Nanobody substitutions against a clostridial DUF192 domain-containing protein

The target is a DUF192 domain-containing protein from Clostridia: MKVTNLANGKTVAEKVSVAKSFLKRAKGLLFSPPLKENRGLWIEPCNAVHTFFMSYDIDVIFLSENCEVLHIIESMKPWKISKIVPESKAVLELPAGTAKRIPINIGDRFRLLSEDEQTN

The starting binder is a nanobody, numbered sequentially along its chain: QVQLQESGGGLVQAGGSLRLSCAASGGISIFQMMAWFRQAPGKAREFAAGIVSIGGYTDYEDSVKGRFTISRDNAKNTMYLQMNSLKPEDTAVYYCAAVEGGDLREIRYRRGYDYWGKGTQVTVSS

Folding the sequences together gives this model.
Amino acid sequence: MKVTNLANGKTVAEKVSVAKSFLKRAKGLLFSPPLKENRGLWIEPCNAVHTFFMSYDIDVIFLSENCEVLHIIESMKPWKISKIVPESKAVLELPAGTAKRIPINIGDRFRLLSEDEQTN
Amino acid sequence: QVQLQESGGGLVQAGGSLRLSCAASGGISIFQMMAWFRQAPGKAREFAAGIVSIGGYTDYEDSVKGRFTISRDNAKNTMYLQMNSLKPEDTAVYYCAAVEGGDLREIRYRRGYDYWGKGTQVTVSS
């Protein structure tokens, strides 16, 4: 899945894994290798995250049902748990620094493209 | 404005039990980490028990382990401390602490928490 920021037309991540099952959502990035550049993890439904047992920082983007950015945690350290973001329906976890580099701001809207829709 | 209120303290004989409650009011805050700290006369405030919303993770100071049980009711936004087999050494003011998001490595430290109750006295007589 590819994610783009409609506010500036820039690609947020080229290849985003999706966690929708109960087990995948509960696991998140736990025990996973570090996110590579241009990758991410989309967790749905989700309104809070944790970085327990992680060994690297991530950026965390909280999104409404309309893919609007509600809250951003930049460089979330390992061993932390976020506050609950009540209207968040999904979370996008990205390599640390991505939110500043694109950039990503509260109120931005994301567009999601499946890998099948990206085929040429 | 979020406020924490402890209840359930009092006087009890050694070997007895008490159940402390900590209720949050004044907002729609859900706390990811909550804890009980206690302060005995002439001592620093110290960690007794902590609980995290995810995974049912709990942590206990060694002297209370096996006698105290921390739990929470997310629907009531309330935390509990069941204290069994109470000893005179358990005499202290018990404080509820909470944070909306936090650092699990700081679960035992006062700086890990943003919200604090006023405390409830627990006195265990011989």

All structures and binding effects described here come from computation, and none has been measured in a laboratory.

1. Does L104A improve or worsen binding to the target? It is predicted to worsen it greatly. The binder's Leu104, in CDR3, rests against the target's Phe52 and Trp79 and forms a backbone-to-backbone hydrogen bond with Trp79. With alanine, no reliable bound arrangement emerges. Alanine can still make backbone bonds, so the likely loss is the hydrophobic bulk that covers these two aromatic rings.

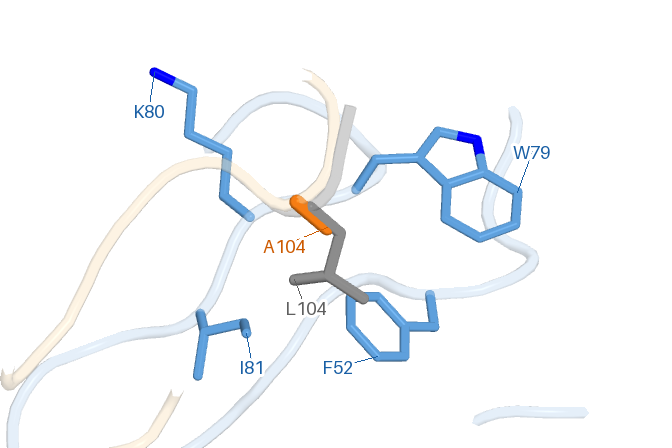
L104A beside the target's Phe52, Trp79, Lys80 and Ile81, with the old side chain in gray, the new one in orange and target residues in blue. In every panel, a dashed line is a polar contact in that particular model; a bond that most other predictions lack is treated as absent in the text.

2. Does S29W + I54V + I107R make the binder less effective? No, it is predicted to be more effective, and this becomes the best design so far. In CDR1, Ser29 has no lasting target contact, whereas Trp29 lies against the target's Ile84, which the binder's Ile30 and Gln32 cease to pack against. In CDR2, the shorter Val54 keeps isoleucine's contacts with the target's His50 and Ile81 and adds Phe52. Position 107 in CDR3 makes no consistent contact either way. The new hydrophobic contacts plausibly help, though no single substitution can take the credit.

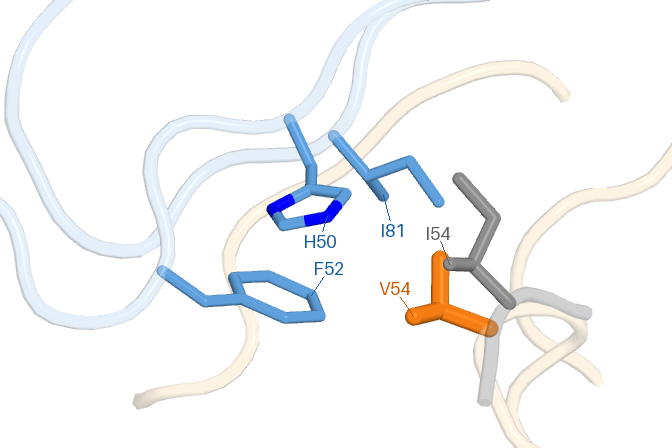
I54V with the target's His50, Phe52 and Ile81.

3. How would E100R + G102S change the binder's engagement with the target? It sharply weakens predicted engagement. In CDR3, Glu100 grazes the target's Ser82, Lys83 and Ile84, while Gly102 shares a backbone hydrogen bond with the target's Ile81. The variant has no dependable placement on the target. Arginine may bring an unwelcome positive charge near Lys83, or serine may disturb the close backbone pairing, but the two effects cannot be separated.

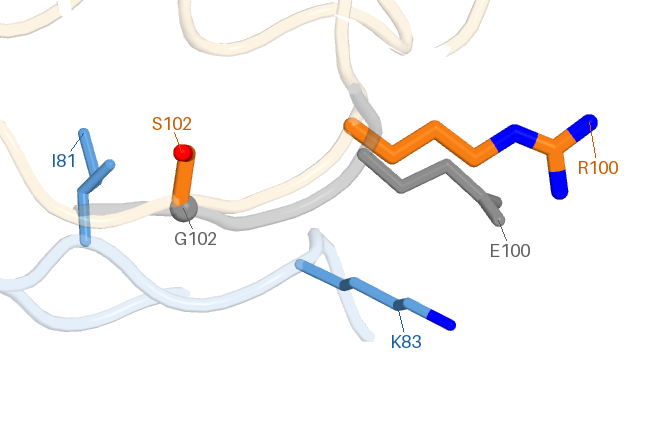
G102S and E100R with the target's Ile81 and Lys83.

4. What is the effect of D103I + L104Y on affinity? Predicted affinity falls steeply. The binder's Asp103 sits against the target's Lys80, and Leu104 covers the target's Phe52 and Trp79. After the change, the complex cannot be modelled with confidence. Isoleucine removes a negative charge beside a lysine, and tyrosine brings a ring and a hydroxyl to a largely nonpolar patch. From this pair alone, either could be responsible.

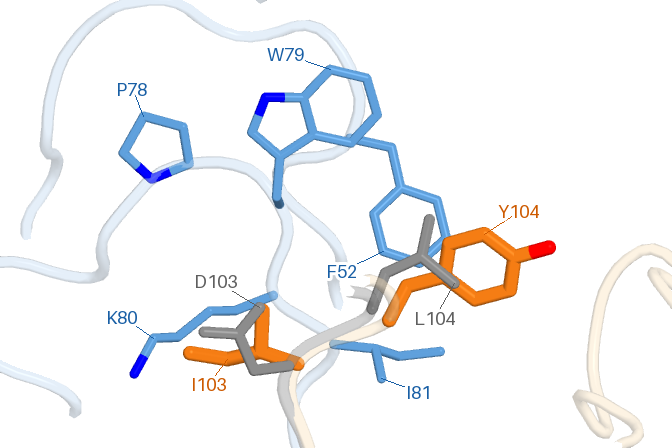
L104Y and D103I laid onto the earlier design's pose, with the target's Phe52, Pro78, Trp79, Lys80 and Ile81.

5. Is binding better or worse with V54Y + G101L? It is computed to be much worse. The binder's Val54 fits against the target's His50, Phe52 and Ile81, and Gly101 in CDR3 brushes the target's Ile81, Ser82 and Lys83. Both replacements are far larger, and no convincing complex results. Crowding at one or both sites is a reasonable guess.

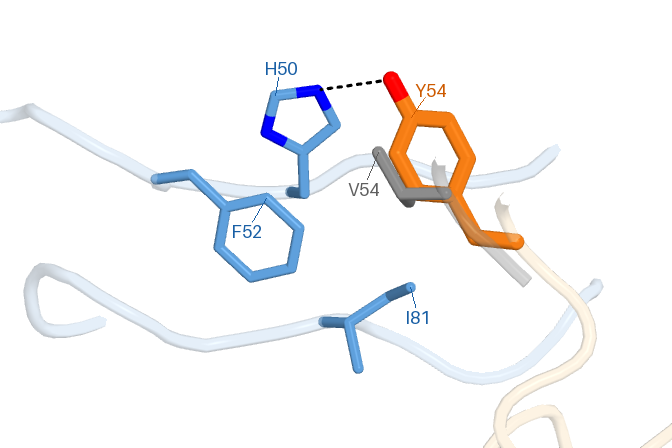
V54Y with the target's His50, Phe52 and Ile81.

6. Does I30R render the binder less effective? No, predicted binding improves, so Arg30 joins the best design so far. Ile30 in CDR1 only skims the target's Ile84, and arginine holds no regular target contact. The gains appear in its neighbors: Trp29 now also reaches the target's Pro86, and Gln32 again packs against Ile84. The benefit therefore seems indirect, perhaps because a residue comfortable in water lets the loop settle differently.

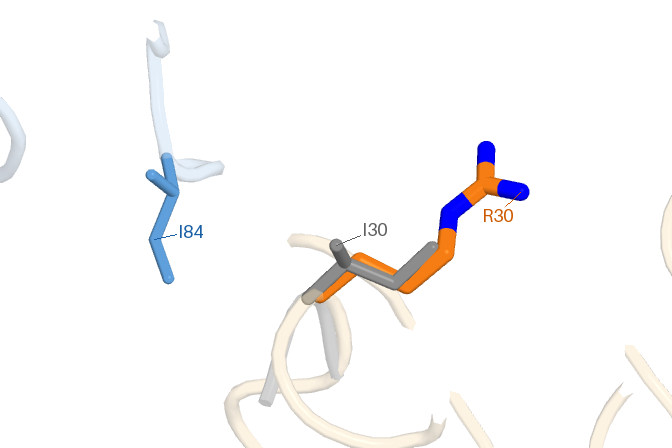
I30R near the target's Ile84.

7. How does V52I + L104F alter engagement? It strengthens modelled engagement, and both substitutions are carried forward. In CDR3, Phe104 preserves leucine's contacts with the target's Phe52 and Trp79, including the backbone bond to Trp79. In CDR2, the binder's Val52 faintly touches the target's Phe52, while Ile52 faintly touches the target's Ile81 instead. The binder's Met33 also gains a contact with Ile81. An aromatic ring should suit the two target rings, but the improvement belongs to the pair.

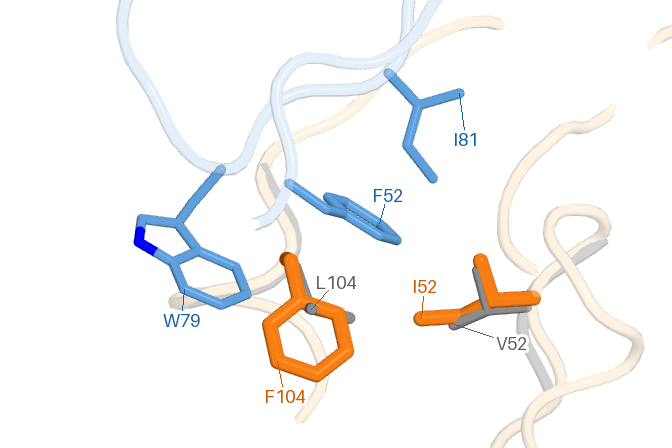
L104F and V52I with the target's Phe52, Trp79 and Ile81.

8. What does I52T + G101K do to affinity? Expected affinity drops a long way. The binder's Ile52 and Gly101 both lie lightly against the target's Ile81, with Gly101 also close to Ser82 and Lys83. The variant finds no trustworthy binding position. Threonine makes the first site more polar, and lysine adds length and positive charge near the target's Lys83. Either may contribute, and light contact need not mean spare room.

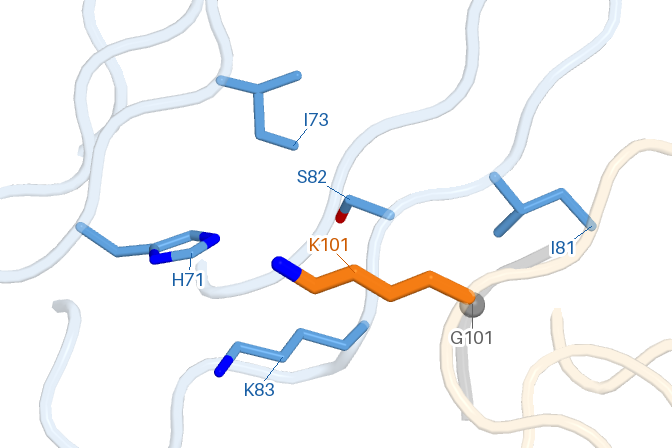
G101K laid onto the earlier design's pose, with the target's His71, Ile73, Ile81, Ser82 and Lys83.

9. Does D103P help or hurt binding? It hurts predicted binding badly. The binder's Asp103 meets the target's Lys80 and sits between Gly102 and Phe104, which both hydrogen-bond to the target's backbone. With proline, the binder cannot be placed reliably. Proline removes the polar, charged side chain and restricts the backbone, which may pull those flanking bonds out of line.

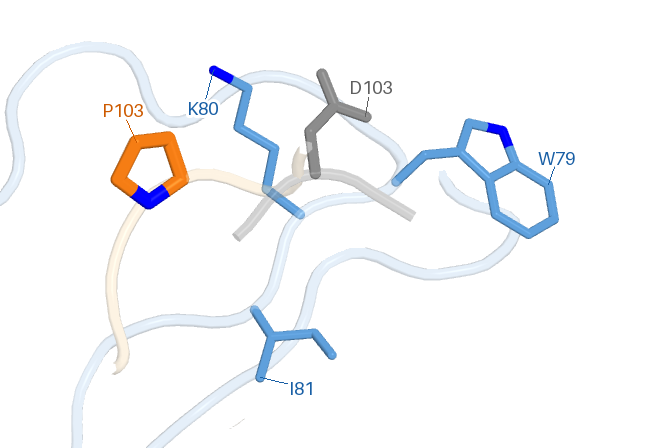
D103P laid onto the earlier design's pose, with the target's Trp79, Lys80 and Ile81.

10. Is the binder less effective with G102P? Yes, far less effective in the prediction. The binder's Gly102 pairs its backbone with that of the target's Ile81, and the proline variant yields no credible complex. Proline has a rigid ring and no backbone amide hydrogen, so it is probably a poor fit for such close pairing.

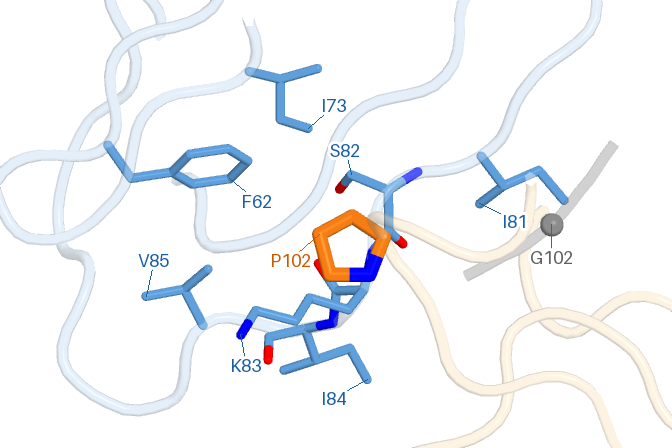
G102P laid onto the earlier design's pose, with the target's Phe62, Ile73 and Ile81 through Val85.

11. How would G101N affect engagement with the target? It greatly weakens computed engagement. The binder's Gly101 makes only glancing contact with the target's Ile81, Ser82 and Lys83, yet asparagine alone leaves the bound arrangement uncertain. Together with the leucine and lysine variants, this suggests that the loop needs glycine's small size or its backbone freedom here.

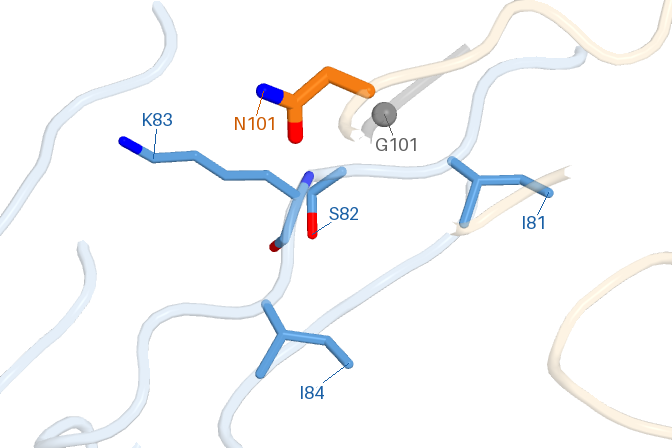
G101N laid onto the earlier design's pose, with the target's Ile81, Ser82, Lys83 and Ile84.

12. How does affinity respond to M33W + V54L + F104L? It is predicted to decrease severely. The binder's Met33 in CDR1 touches the target's Ile81, Val54 touches His50, Phe52 and Ile81, and Phe104 covers Phe52 and Trp79. No well-defined complex remains. Leucine at 104 supports binding in the earlier modelled designs, so suspicion falls more on Trp33 and Leu54, which both add bulk around the target's Ile81.

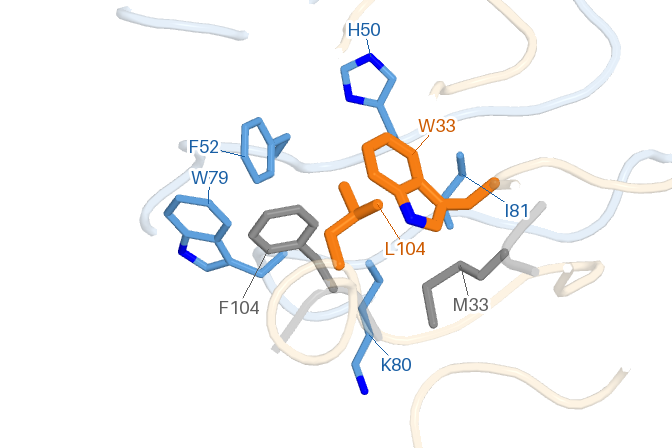
F104L and M33W with the target's His50, Phe52, Trp79, Lys80 and Ile81.

13. Does W29Y + D103S improve or worsen binding? It worsens predicted binding, although a bound arrangement survives. The binder's Trp29 spans the target's Ile84 and Pro86, whereas the smaller Tyr29 just grazes Ile84, and the binder's Gln32 loses its Ile84 contact too. Ser103 still meets the target's Lys80, but without aspartate's charge. Thinner hydrophobic coverage, the missing charge or both could explain the decline.

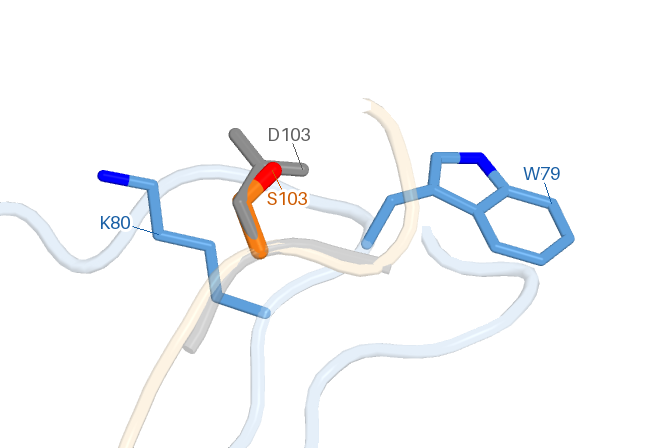
D103S with the target's Trp79 and Lys80.

14. Does Q32R + G101Y + D103L make the binder less effective? Yes, it is expected to be much less effective. Gln32 in CDR1 lies against the target's Ile81 and Ile84 and hydrogen-bonds to the backbone of the target's Ser82. The binder's Gly101 skirts the same stretch, and Asp103 meets the target's Lys80. The variant has no reliable fit to the target. A large ring at 101 or a nonpolar residue at 103 might suffice to explain this, leaving the effect of Arg32 unknown.

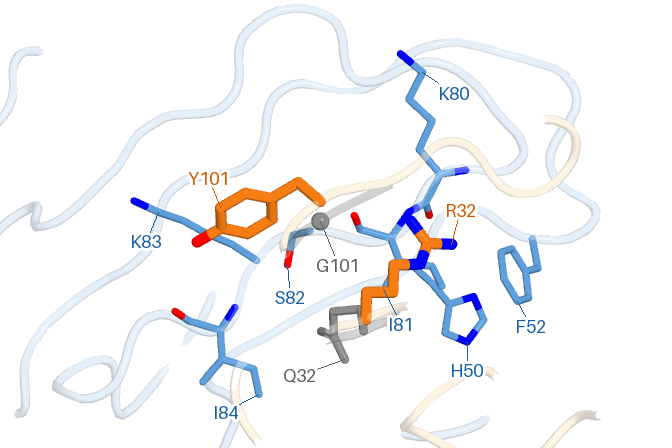
Q32R and G101Y laid onto the earlier design's pose, with the target's His50, Phe52 and Lys80 through Ile84.

15. How would V54I + G101K + R105K change engagement? Modelled engagement becomes far weaker. The binder's Val54 contacts the target's His50, Phe52 and Ile81, Gly101 borders Ile81 through Lys83, and Arg105 in CDR3 leans on the target's Trp79. No confident placement is found. Isoleucine at 54 is tolerated in the starting design, and lysine at 105 keeps the positive charge. Losing Gly101 is thus the likeliest cause, though the others are not cleared.

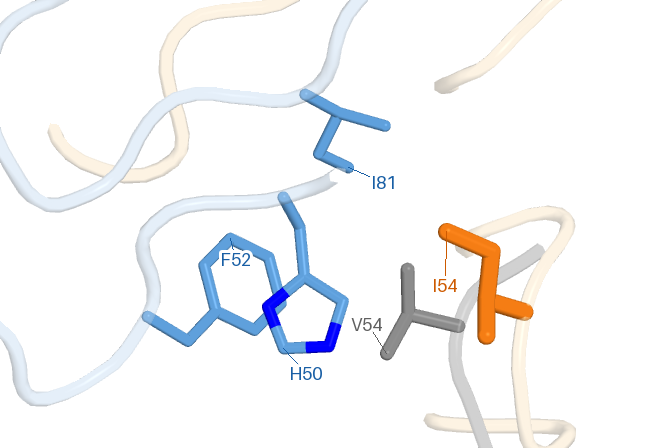
V54I laid onto the earlier design's pose, with the target's His50, Phe52 and Ile81.

16. What is the effect of D103I alone on affinity? Predicted affinity decreases sharply. The binder's Asp103 rests against the target's Lys80, and with isoleucine the complex is no longer dependable. Serine keeps that contact, whereas the isoleucine, leucine and proline variants all lose a clear fit, so a small polar side chain seems to suit this position. D103I could also account for the result of trial 4, which therefore says little about tyrosine at 104.

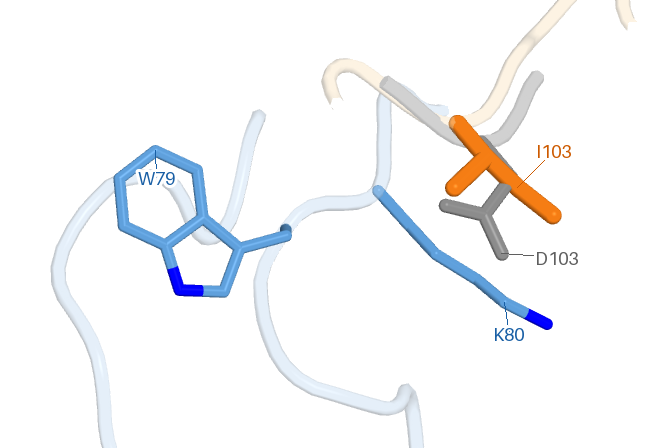
D103I with the target's Trp79 and Lys80.

17. Does G102A improve or worsen binding? Neither; it looks about neutral in the prediction, and the best design so far keeps glycine. The binder's Ala102 retains the backbone hydrogen bond with the target's Ile81 and adds packing against that residue. The binder's Ile52 now packs against the target's Phe52 and Ile81, while Met33 loses its Ile81 contact. A methyl group evidently fits, with gains and losses that may cancel.

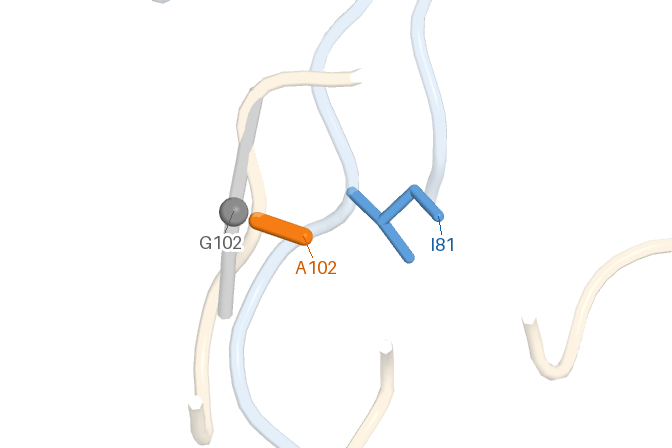
G102A with the target's Ile81.

18. Does G102I render the binder less effective? Yes, predicted binding is far poorer. The binder's Gly102 is bonded to the backbone of the target's Ile81, and isoleucine leaves no convincing bound arrangement. Since alanine is tolerated, the bulkier, branched side chain probably keeps the two backbones from approaching closely enough.

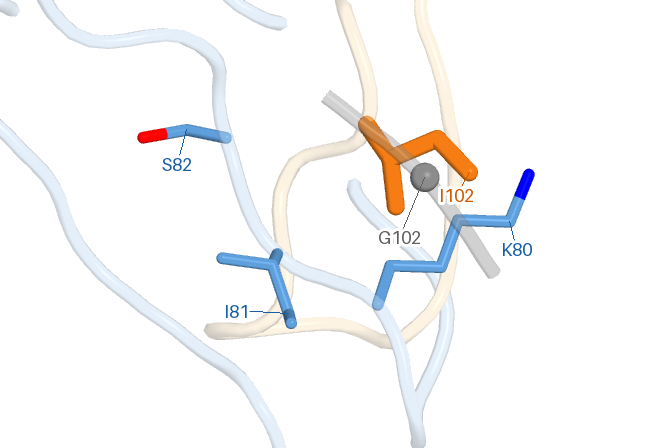
G102I laid onto the earlier design's pose, with the target's Lys80, Ile81 and Ser82.

The best design overall comes from trial 7 and carries S29W + I30R + V52I + I54V + L104F + I107R. It is predicted to bind far better than the starting nanobody, although confidence in its modelled interface is only moderate.

Its sequence is: QVQLQESGGGLVQAGGSLRLSCAASGGIWRFQMMAWFRQAPGKAREFAAGIISVGGYTDYEDSVKGRFTISRDNAKNTMYLQMNSLKPEDTAVYYCAAVEGGDFRERRYRRGYDYWGKGTQVTVSS

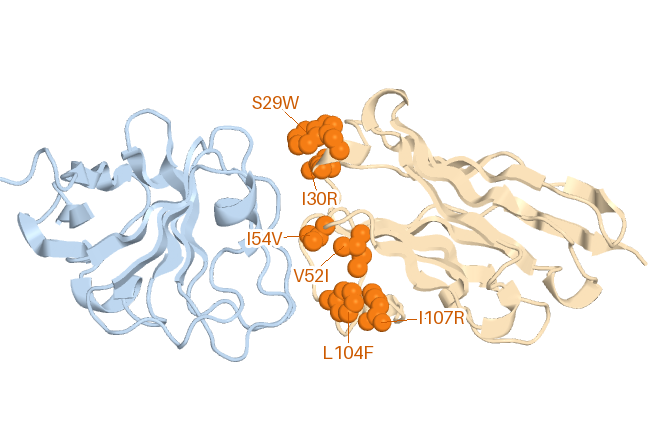
The whole final complex, with the target in pale blue, the binder in pale orange and side chains that differ from the start as orange spheres.

What does this target want from a binder? The predictions favor a CDR3 that runs closely along the target's loop from Trp79 to Lys83, with backbone hydrogen bonds from binder position 102 to Ile81 and from 104 to Trp79. That stretch does best with glycine at 101, glycine or alanine at 102, a small polar residue at 103 (aspartate in the best design, beside the target's Lys80) and a substantial hydrophobic side chain at 104. Phenylalanine fills that last role against the target's Phe52 and Trp79, with the binder's Arg105 also resting on Trp79.

Around this core, the favored design places a compact valine at 54 against the target's His50, Phe52 and Ile81, and a broad tryptophan at 29 over the target's Ile84 and Pro86. It keeps the binder's Met33 against Ile81 and Gln32 bonded to the target's Ser82 backbone, while arginine at 30 appears to help without steady contact of its own.

The predictions argue against replacing Gly101, putting proline or isoleucine at 102 or 103, and shrinking 104 to alanine. Larger residues at 32, 33 and 54 also call for caution, though they are tested only alongside other substitutions.